Designing a minibinder against LptA

The surface in question is a run of strand residues and neighboring loops on LptA, a lipopolysaccharide export protein from Saccharospirillum. A 65-residue minibinder lays two strands along it, pairing backbone to backbone while its side chains meet a mix of aromatic, polar and charged groups.

The target sequence: MKRTHPNCIGRARRTLLALLCGCTVAAGVQALPEDSEQPMNITADRGTFHNNRGEANFVGNVYLKQGSLEVWADTLDVIRNPETGDIEFLEAHGEPARYQQVQEVGEPPLKVRGQRIEYKPDEDVIITEGQGHVEQGGNTTEGHYIRYNLTEETLEVRSLRAEGEDEDAPQATWILQPEAVE

The starting binder: MSPEEQREEAVRRHPEAHEKLKEALRRRLRENGEVEFSLEGEQEFLRRNGAEPLPFMHVNLDELQ

The predicted pose of the binder on its target:
């Protein structure tokens, strides 16, 4: 009995054995770098970093890139876990602020814009407020406030009419199609 | 040319100046627990060290630690 690993697969026979094998493997073979493992590069007019909180603040023509994650804003706050470097909280403001990130390899990126964007990856949530717009896979949703669940691909939408007394405010629109990923 | 590509080219032209900038930022962070960045400050630093300034401030947060 050889100690094949399950599989490093040689490619495989160059194929994969994965073998089905696959089980395996999955964990090891998912060595493709995820966004959180990529360098975080930021350009801006100015900023600060506070080591004890893992907090960075940027002002003026802000652009952040970490792998497929990109953010455009007038101001940006990022809090990272000081031990791992993982984003715990990101808040962007702009006219509009914009965010995009590929959620799954081979799919178009999730795109979000609004006057304020809040990204909380530990809660699997992105929020946009102020003429919010969310686009995923050709589906679009607009509203004053949009909360998007990144794992379930579902949304909650609120309009100004629900939160204020502006009866002329545009009605929120939303698309509830978790199964319409196709 | 993207800002990241512009920075990479600038670093290739003057690797010592950009390394000194990174080291200066790291030192301030260690000594004070915080550091400020600005376009004017980075441009002045690069000029003083013989490098062409960039038209934007760039920081790699992973390199500060």
């Amino acid at each position: 009995m050889k100690r094949t690993h399950p599989n490093c697969i040689g490619r495989a026979r160059r194929t994969l054995l994965a073998l089905l094998c696959g089980c395996t493997v999955a964990a090891g073979v998912q060595a493709l770098p995820e966004d959180s493992e990529q360098p975080m590069n930021i350009t801006a007019d100015r900023g600060t970093f506070h080591n004890n909180r893992g907090e960075a603040n940027f002002v003026g023509n802000v652009y952040l890139k970490q792998g497929s994650l990109e953010v455009w804003a007038d101001t940006l706050d990022v809090i990272r876990n000081p031990e791992t470097g993982d984003i715990e909280f990101l808040e962007a403001h702009g006219e509009p602020a914009r965010y995009q990130q590929v959620q799954e390899v081979g799919e178009p990126p999730l795109k979000v814009r609004g006057q304020r964007i809040e990204y909380k990856p530990d809660e699997d949530v992105i929020i946009t407020e102020g003429q919010g717009h969310v686009e995923q896979g050709g589906n679009t949703t607009e509203g004053h406030y949009i909360r998007y669940n990144l794992t379930e691909e579902t949304l909650e939408v609120r309009s100004l009419r629900a939160e204020g007394e502006d009866e002329d405010a545009p009605q929120a629109t939303w698309i509830l199609q978790p199964e319409a990923v196709e | 040319m993207s800002p990241e590509e512009q920075r990479e080219e600038a670093v290739r032209r003057h690797p010592e100046a950009h390394e000194k900038l990174k080291e200066a930022l790291r030192r301030r962070l260690r000594e004070n627990g915080e550091v400020e960045f600005s376009l004017e400050g980075e441009q002045e630093f690069l000029r003083r060290n013989g490098a062409e300034p960039l038209p934007f401030m760039h920081v790699n947060l992973d390199e500060l630690q």

All structures and effects on binding here are computed estimates, untested by experiment. Each round mutates the binder's best version so far, the incumbent, and is judged against it.

What does changing phenylalanine 37 to methionine do? In the binder's first strand, Phe37 makes a backbone hydrogen bond with the target's Gly47 and rests against Gly47, Thr48, Phe49 and Phe58. Predicted affinity rises, and this becomes the incumbent. Met37 keeps the bond and the Gly47 and Thr48 contacts but leaves both aromatic rings, while the binder's Leu61 reaches the target's Met40. A flexible chain may fit more easily, though the contacts alone don't explain the gain.

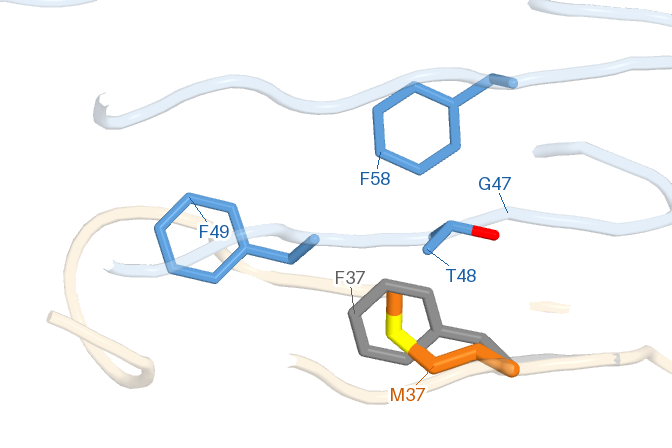
Phenylalanine 37 to methionine, with the old side chain gray, the new one orange, and the target's Gly47, Thr48, Phe49 and Phe58 blue. In every panel, a dashed line is a polar contact in that particular model; the text follows the consensus of the predictions, so the two can differ.

How about leucine 29 to phenylalanine with serine 38 to leucine? Leu29, in the second helix, leans on the target's Phe49 and Asn51, while first-strand Ser38 grazes Asp45 and Arg46. The pair ranks far lower. Phe29 keeps the same partners and Leu38 meets Arg46, but the binder's Gln65 loses the target's Phe49 amid other shifts. Added bulk may crowd the interface, through either mutation.

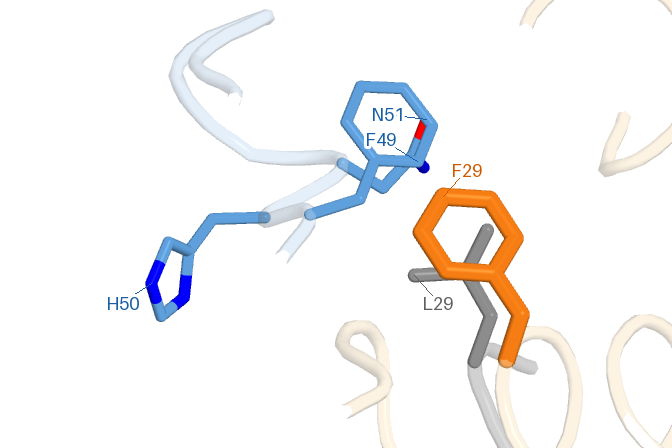
Leucine 29 to phenylalanine, beside the target's Phe49, His50 and Asn51.

Does glutamate 4 to histidine matter? Glu4, in the first helix, lies against the target's Lys65. The mutation is predicted to be harmless but no help, so the incumbent stays. His4 only brushes the target's Asn41, suggesting the lysine contact is worth little.

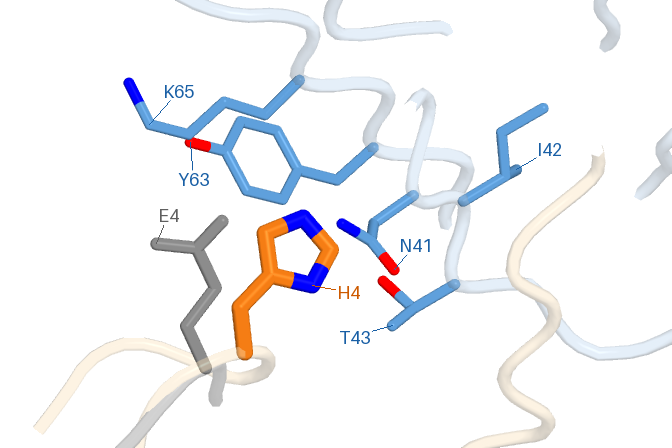
Glutamate 4 to histidine, near the target's Asn41, Ile42, Thr43, Tyr63 and Lys65.

What follows from methionine 57 to alanine? In the second strand, Met57 pairs its backbone with the target's Ala44 and lies across Ala44, Arg46 and Phe58. Predicted affinity falls sharply. Ala57 keeps the backbone bond but none of the side-chain contacts. The binder's Met37 shifts from Thr48 to Phe58, yet apparently cannot replace the lost hydrophobic cover.

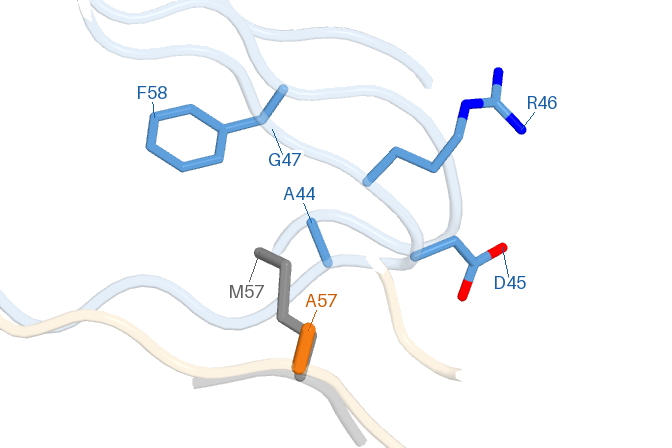
Methionine 57 to alanine, with the target's Ala44 through Gly47 and Phe58.

And leucine 29 to valine? Leu29 still sits against the target's Phe49 and Asn51. This design ranks higher and takes over as incumbent. Val29 touches the same residues, so the contacts offer no explanation, but a compact hydrophobic group may fit the space more comfortably.

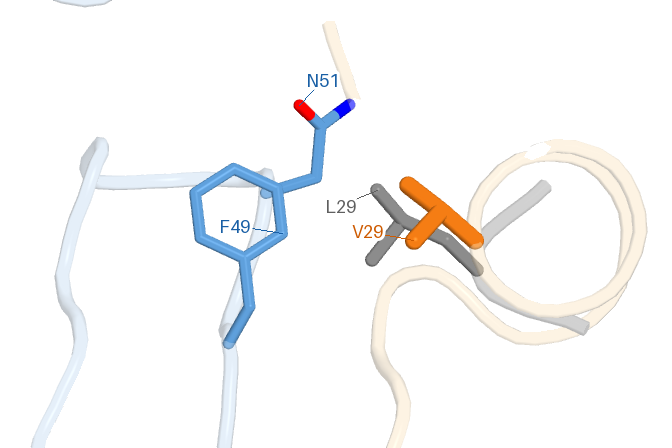
Leucine 29 to valine, against the target's Phe49 and Asn51.

What if glutamate 4 to histidine comes with leucine 39 to lysine? Glu4 touches the target's Lys65, and Leu39, in the third helix, contacts Asp45 and bonds to its backbone. Predicted affinity rises, and both mutations carry forward. His4 stays against Lys65, Lys39 adds a salt bridge to Asp45, and the binder's Pro3 gains the target's Thr43 and Tyr63. Since His4 alone made no difference earlier, position 39 is the likelier source, perhaps through the new charge or simply through removing a greasy leucine from beside an acid.

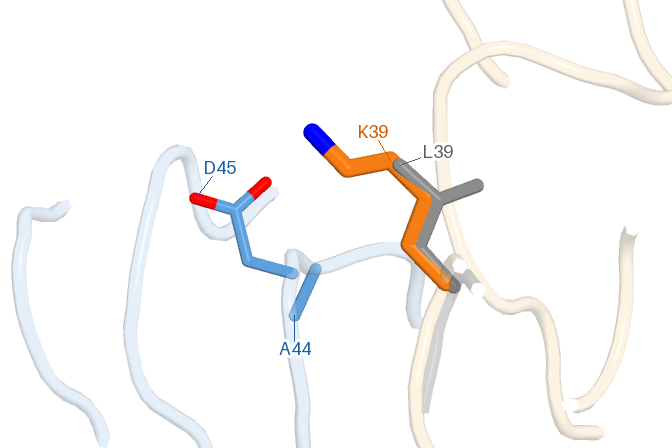
Leucine 39 to lysine, next to the target's Ala44 and Asp45.

Does leucine 25 to methionine register? Leu25, in the second helix, has no consistent contact with the target. The ranking hardly moves, and the mutation is set aside. Met25 finds no partner either, and presumably serves the binder's fold about equally well.

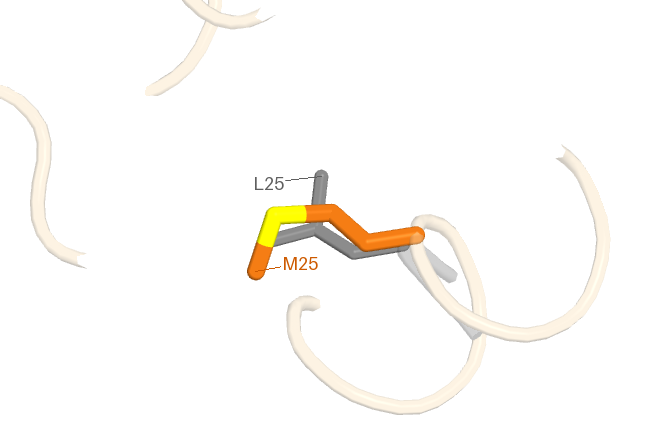
Leucine 25 to methionine, with no target residue close enough to show.

What comes of glutamate 36 to aspartate plus aspartate 62 to glutamate? First-strand Glu36 touches the target's Thr48, while Asp62, in the tail loop, hydrogen-bonds to the backbone of Met40 and forms a salt bridge with Arg80. The pair is predicted to be very harmful. The modeled binder has no reliable placement, so new contacts cannot be read. Both charges are preserved, which suggests that side-chain length matters at one position or both.

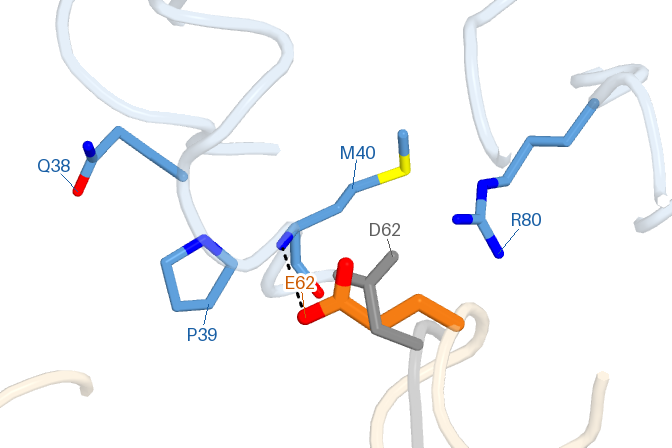
Aspartate 62 to glutamate, near the target's Gln38, Pro39, Met40 and Arg80.

How does arginine 28 to glutamate fare? Arg28, also in the second helix, makes no lasting target contact. Predicted affinity holds level, and the incumbent stands. Glu28 stays clear of the target too, probably why reversing the charge matters so little.

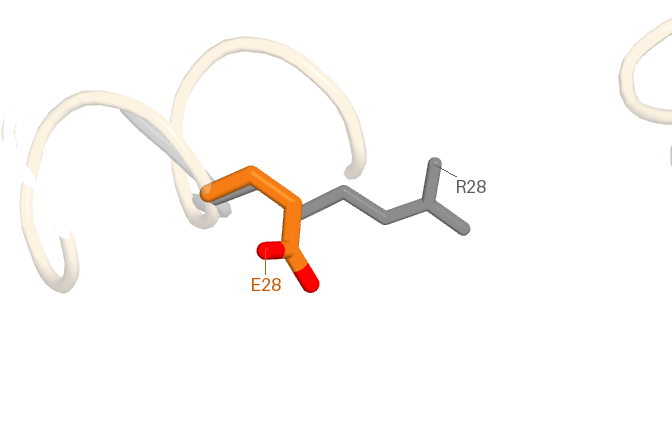
Arginine 28 to glutamate, with no target residue near enough to draw.

What about valine 29 to glutamine with glutamate 36 to tyrosine? Val29 contacts the target's Phe49 and Asn51, and Glu36 contacts Thr48. The design ranks lower and is dropped. Gln29 keeps only Asn51, and Tyr36 turns to Arg46. The binder's Glu34 also loses its hydrogen bond to His50, and its Met57 leaves the target's Phe58. A polar residue may suit Phe49 poorly, but the tyrosine could equally be responsible.

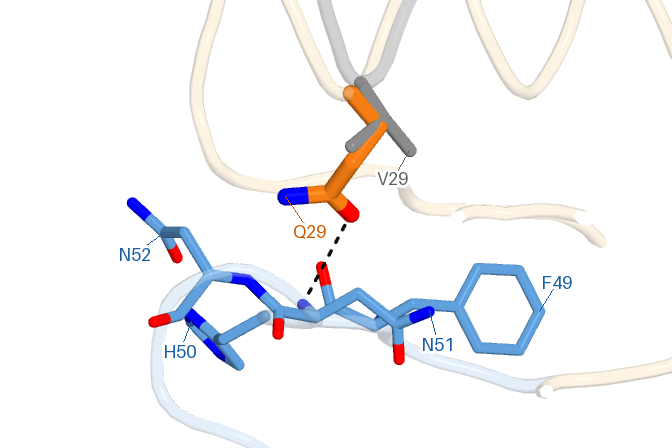
Valine 29 to glutamine, beside the target's Phe49, His50, Asn51 and Asn52.

What happens with histidine 58 to lysine? Second-strand His58 hydrogen-bonds to the target's Asn41 and rests on Asn41 and Thr43. Predicted affinity is about unchanged, so histidine stays. Lys58 merely skims Ile42 and Thr43, while the binder's Arg7 takes up a hydrogen bond to Asn41. This polar patch seems to accept another polar arrangement.

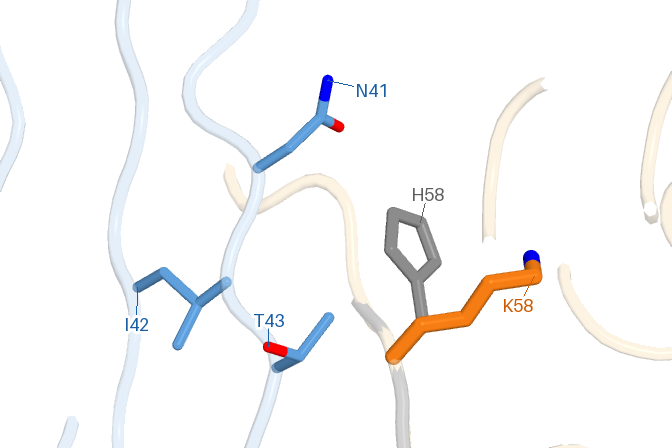
Histidine 58 to lysine, over the target's Asn41, Ile42 and Thr43.

Where do valine 59 to isoleucine and asparagine 60 to tyrosine lead? In the second strand, Val59 pairs with the backbone of the target's Ile42 and touches Phe58, while Asn60 lightly brushes Pro39, Met40 and Asn41. Predicted affinity falls, and neither is kept. Ile59 preserves valine's contacts and Tyr60 settles against Pro39 and Asn41, but the binder's Asp62 loses its salt bridge to Arg80. Bulk from either mutation may displace the tail, at a cost the added contacts don't repay.

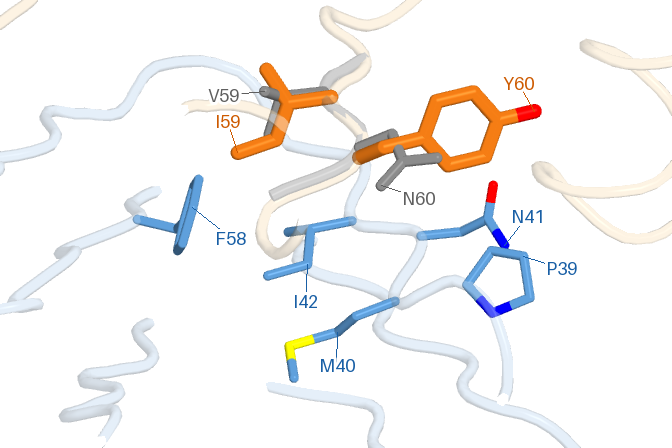
Valine 59 to isoleucine and asparagine 60 to tyrosine, with the target's Pro39 through Ile42 and Phe58.

Does valine 35 to leucine make a difference? First-strand Val35 makes a backbone hydrogen bond with the target's Phe49. The variant ranks alongside the incumbent, which remains. Leu35 keeps that bond, which probably matters more than the side chain's shape, although the binder's Glu36 slips off Thr48.

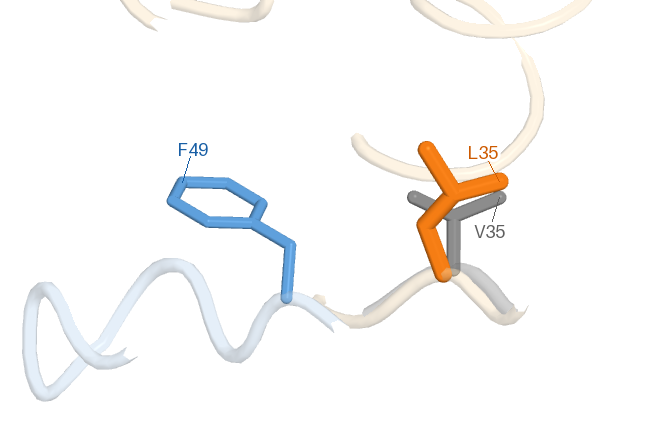
Valine 35 to leucine, beside the target's Phe49.

What do proline 3 to aspartate and lysine 39 to alanine do together? First-helix Pro3 touches the target's Thr43 and Tyr63, and Lys39 holds the salt bridge to Asp45. They are predicted to be harmless, with no gain to carry forward. Asp3 keeps Thr43, Ala39 retains only its backbone bond, and the binder's His4 picks up Asn41 and Tyr63. Unless those changes compensate, the salt bridge is dispensable, and shedding leucine may have been the earlier benefit.

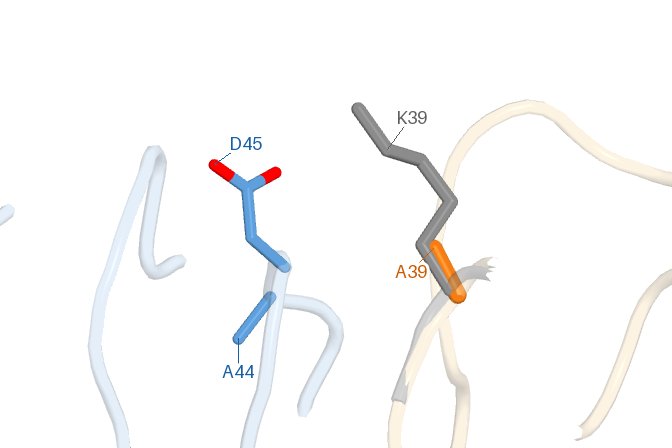
Lysine 39 to alanine, next to the target's Ala44 and Asp45.

How do histidine 4 to asparagine and glutamate 36 to aspartate compare? His4 lies against the target's Lys65, and Glu36 against Thr48. The ranking is much the same, leaving the incumbent in place. Asn4 only grazes Asn41, Thr43, Tyr63 and Lys65, and Asp36 just reaches Gly47 and Thr48. With Asp36 tolerated here, the earlier loss of a reliable placement points toward Glu62, though that mutation is never tested alone.

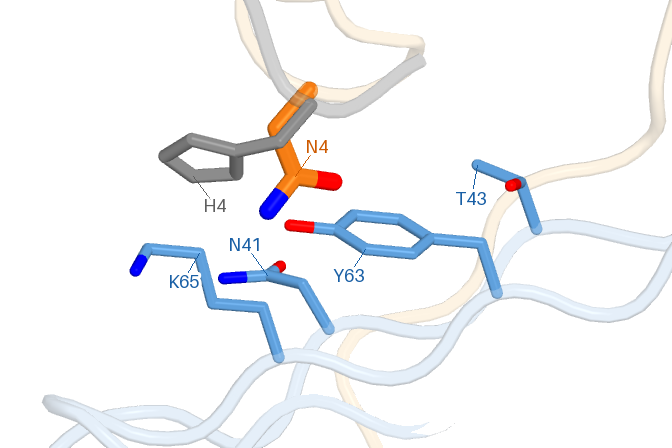
Histidine 4 to asparagine, near the target's Asn41, Thr43, Tyr63 and Lys65.

What is the effect of histidine 58 to methionine? His58 still bonds to the target's Asn41 and touches Thr43. The mutation is predicted to be harmful and is discarded. Met58 skims Ile42 and Thr43, and the binder's Arg7 again bonds to Asn41. Lysine made nearly the same contacts without a penalty, so polarity may be what this position needs.

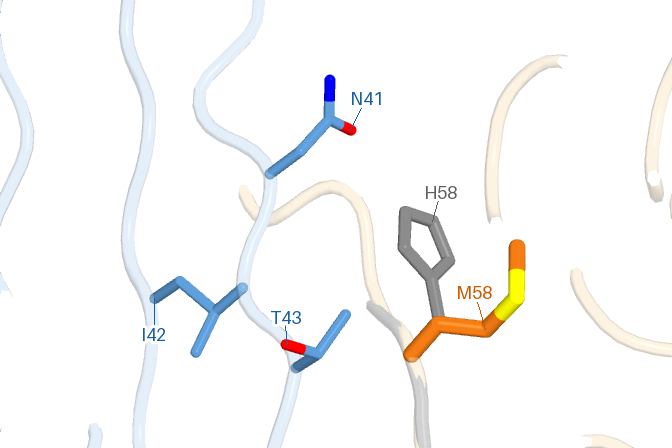
Histidine 58 to methionine, over the target's Asn41, Ile42 and Thr43.

The best design overall is the incumbent from round six, carrying His4, Val29, Met37 and Lys39. It ranks far higher than the start, and its interface is modeled with confidence.

The final binder: MSPHEQREEAVRRHPEAHEKLKEALRRRVRENGEVEMSKEGEQEFLRRNGAEPLPFMHVNLDELQ

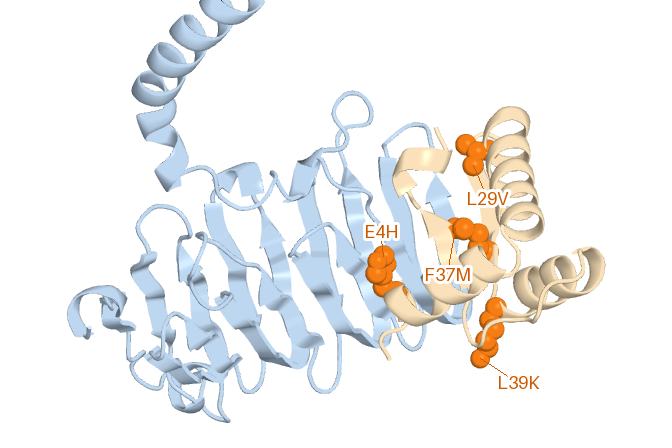
The final complex, with the target pale blue, the binder pale orange, and side chains that differ from the start as orange spheres.

The predictions favor a binder whose backbone pairs with the target from Met40 to Asn51, through binder positions 33, 35, 37, 39, 57, 59 and 61. On that frame they favor a long hydrophobic side chain at 57 to cover the target's Ala44 and Phe58, methionine over phenylalanine at 37, and compact valine at 29 against Phe49. Position 58 appears to need a polar residue, and aspartate at 62 seems worth preserving for the target's Met40 and Arg80. Beside the target's Asp45, lysine or alanine at 39 looks preferable to leucine, while positions 4, 25, 28 and 35 tolerate the substitutions tried.

The clearest things to avoid are trimming Met57 to alanine and putting methionine at 58. On the weaker evidence of paired mutations, the predictions also discourage lengthening Asp62, making position 29 large or polar, and adding bulk at 36, 38, 59 or 60.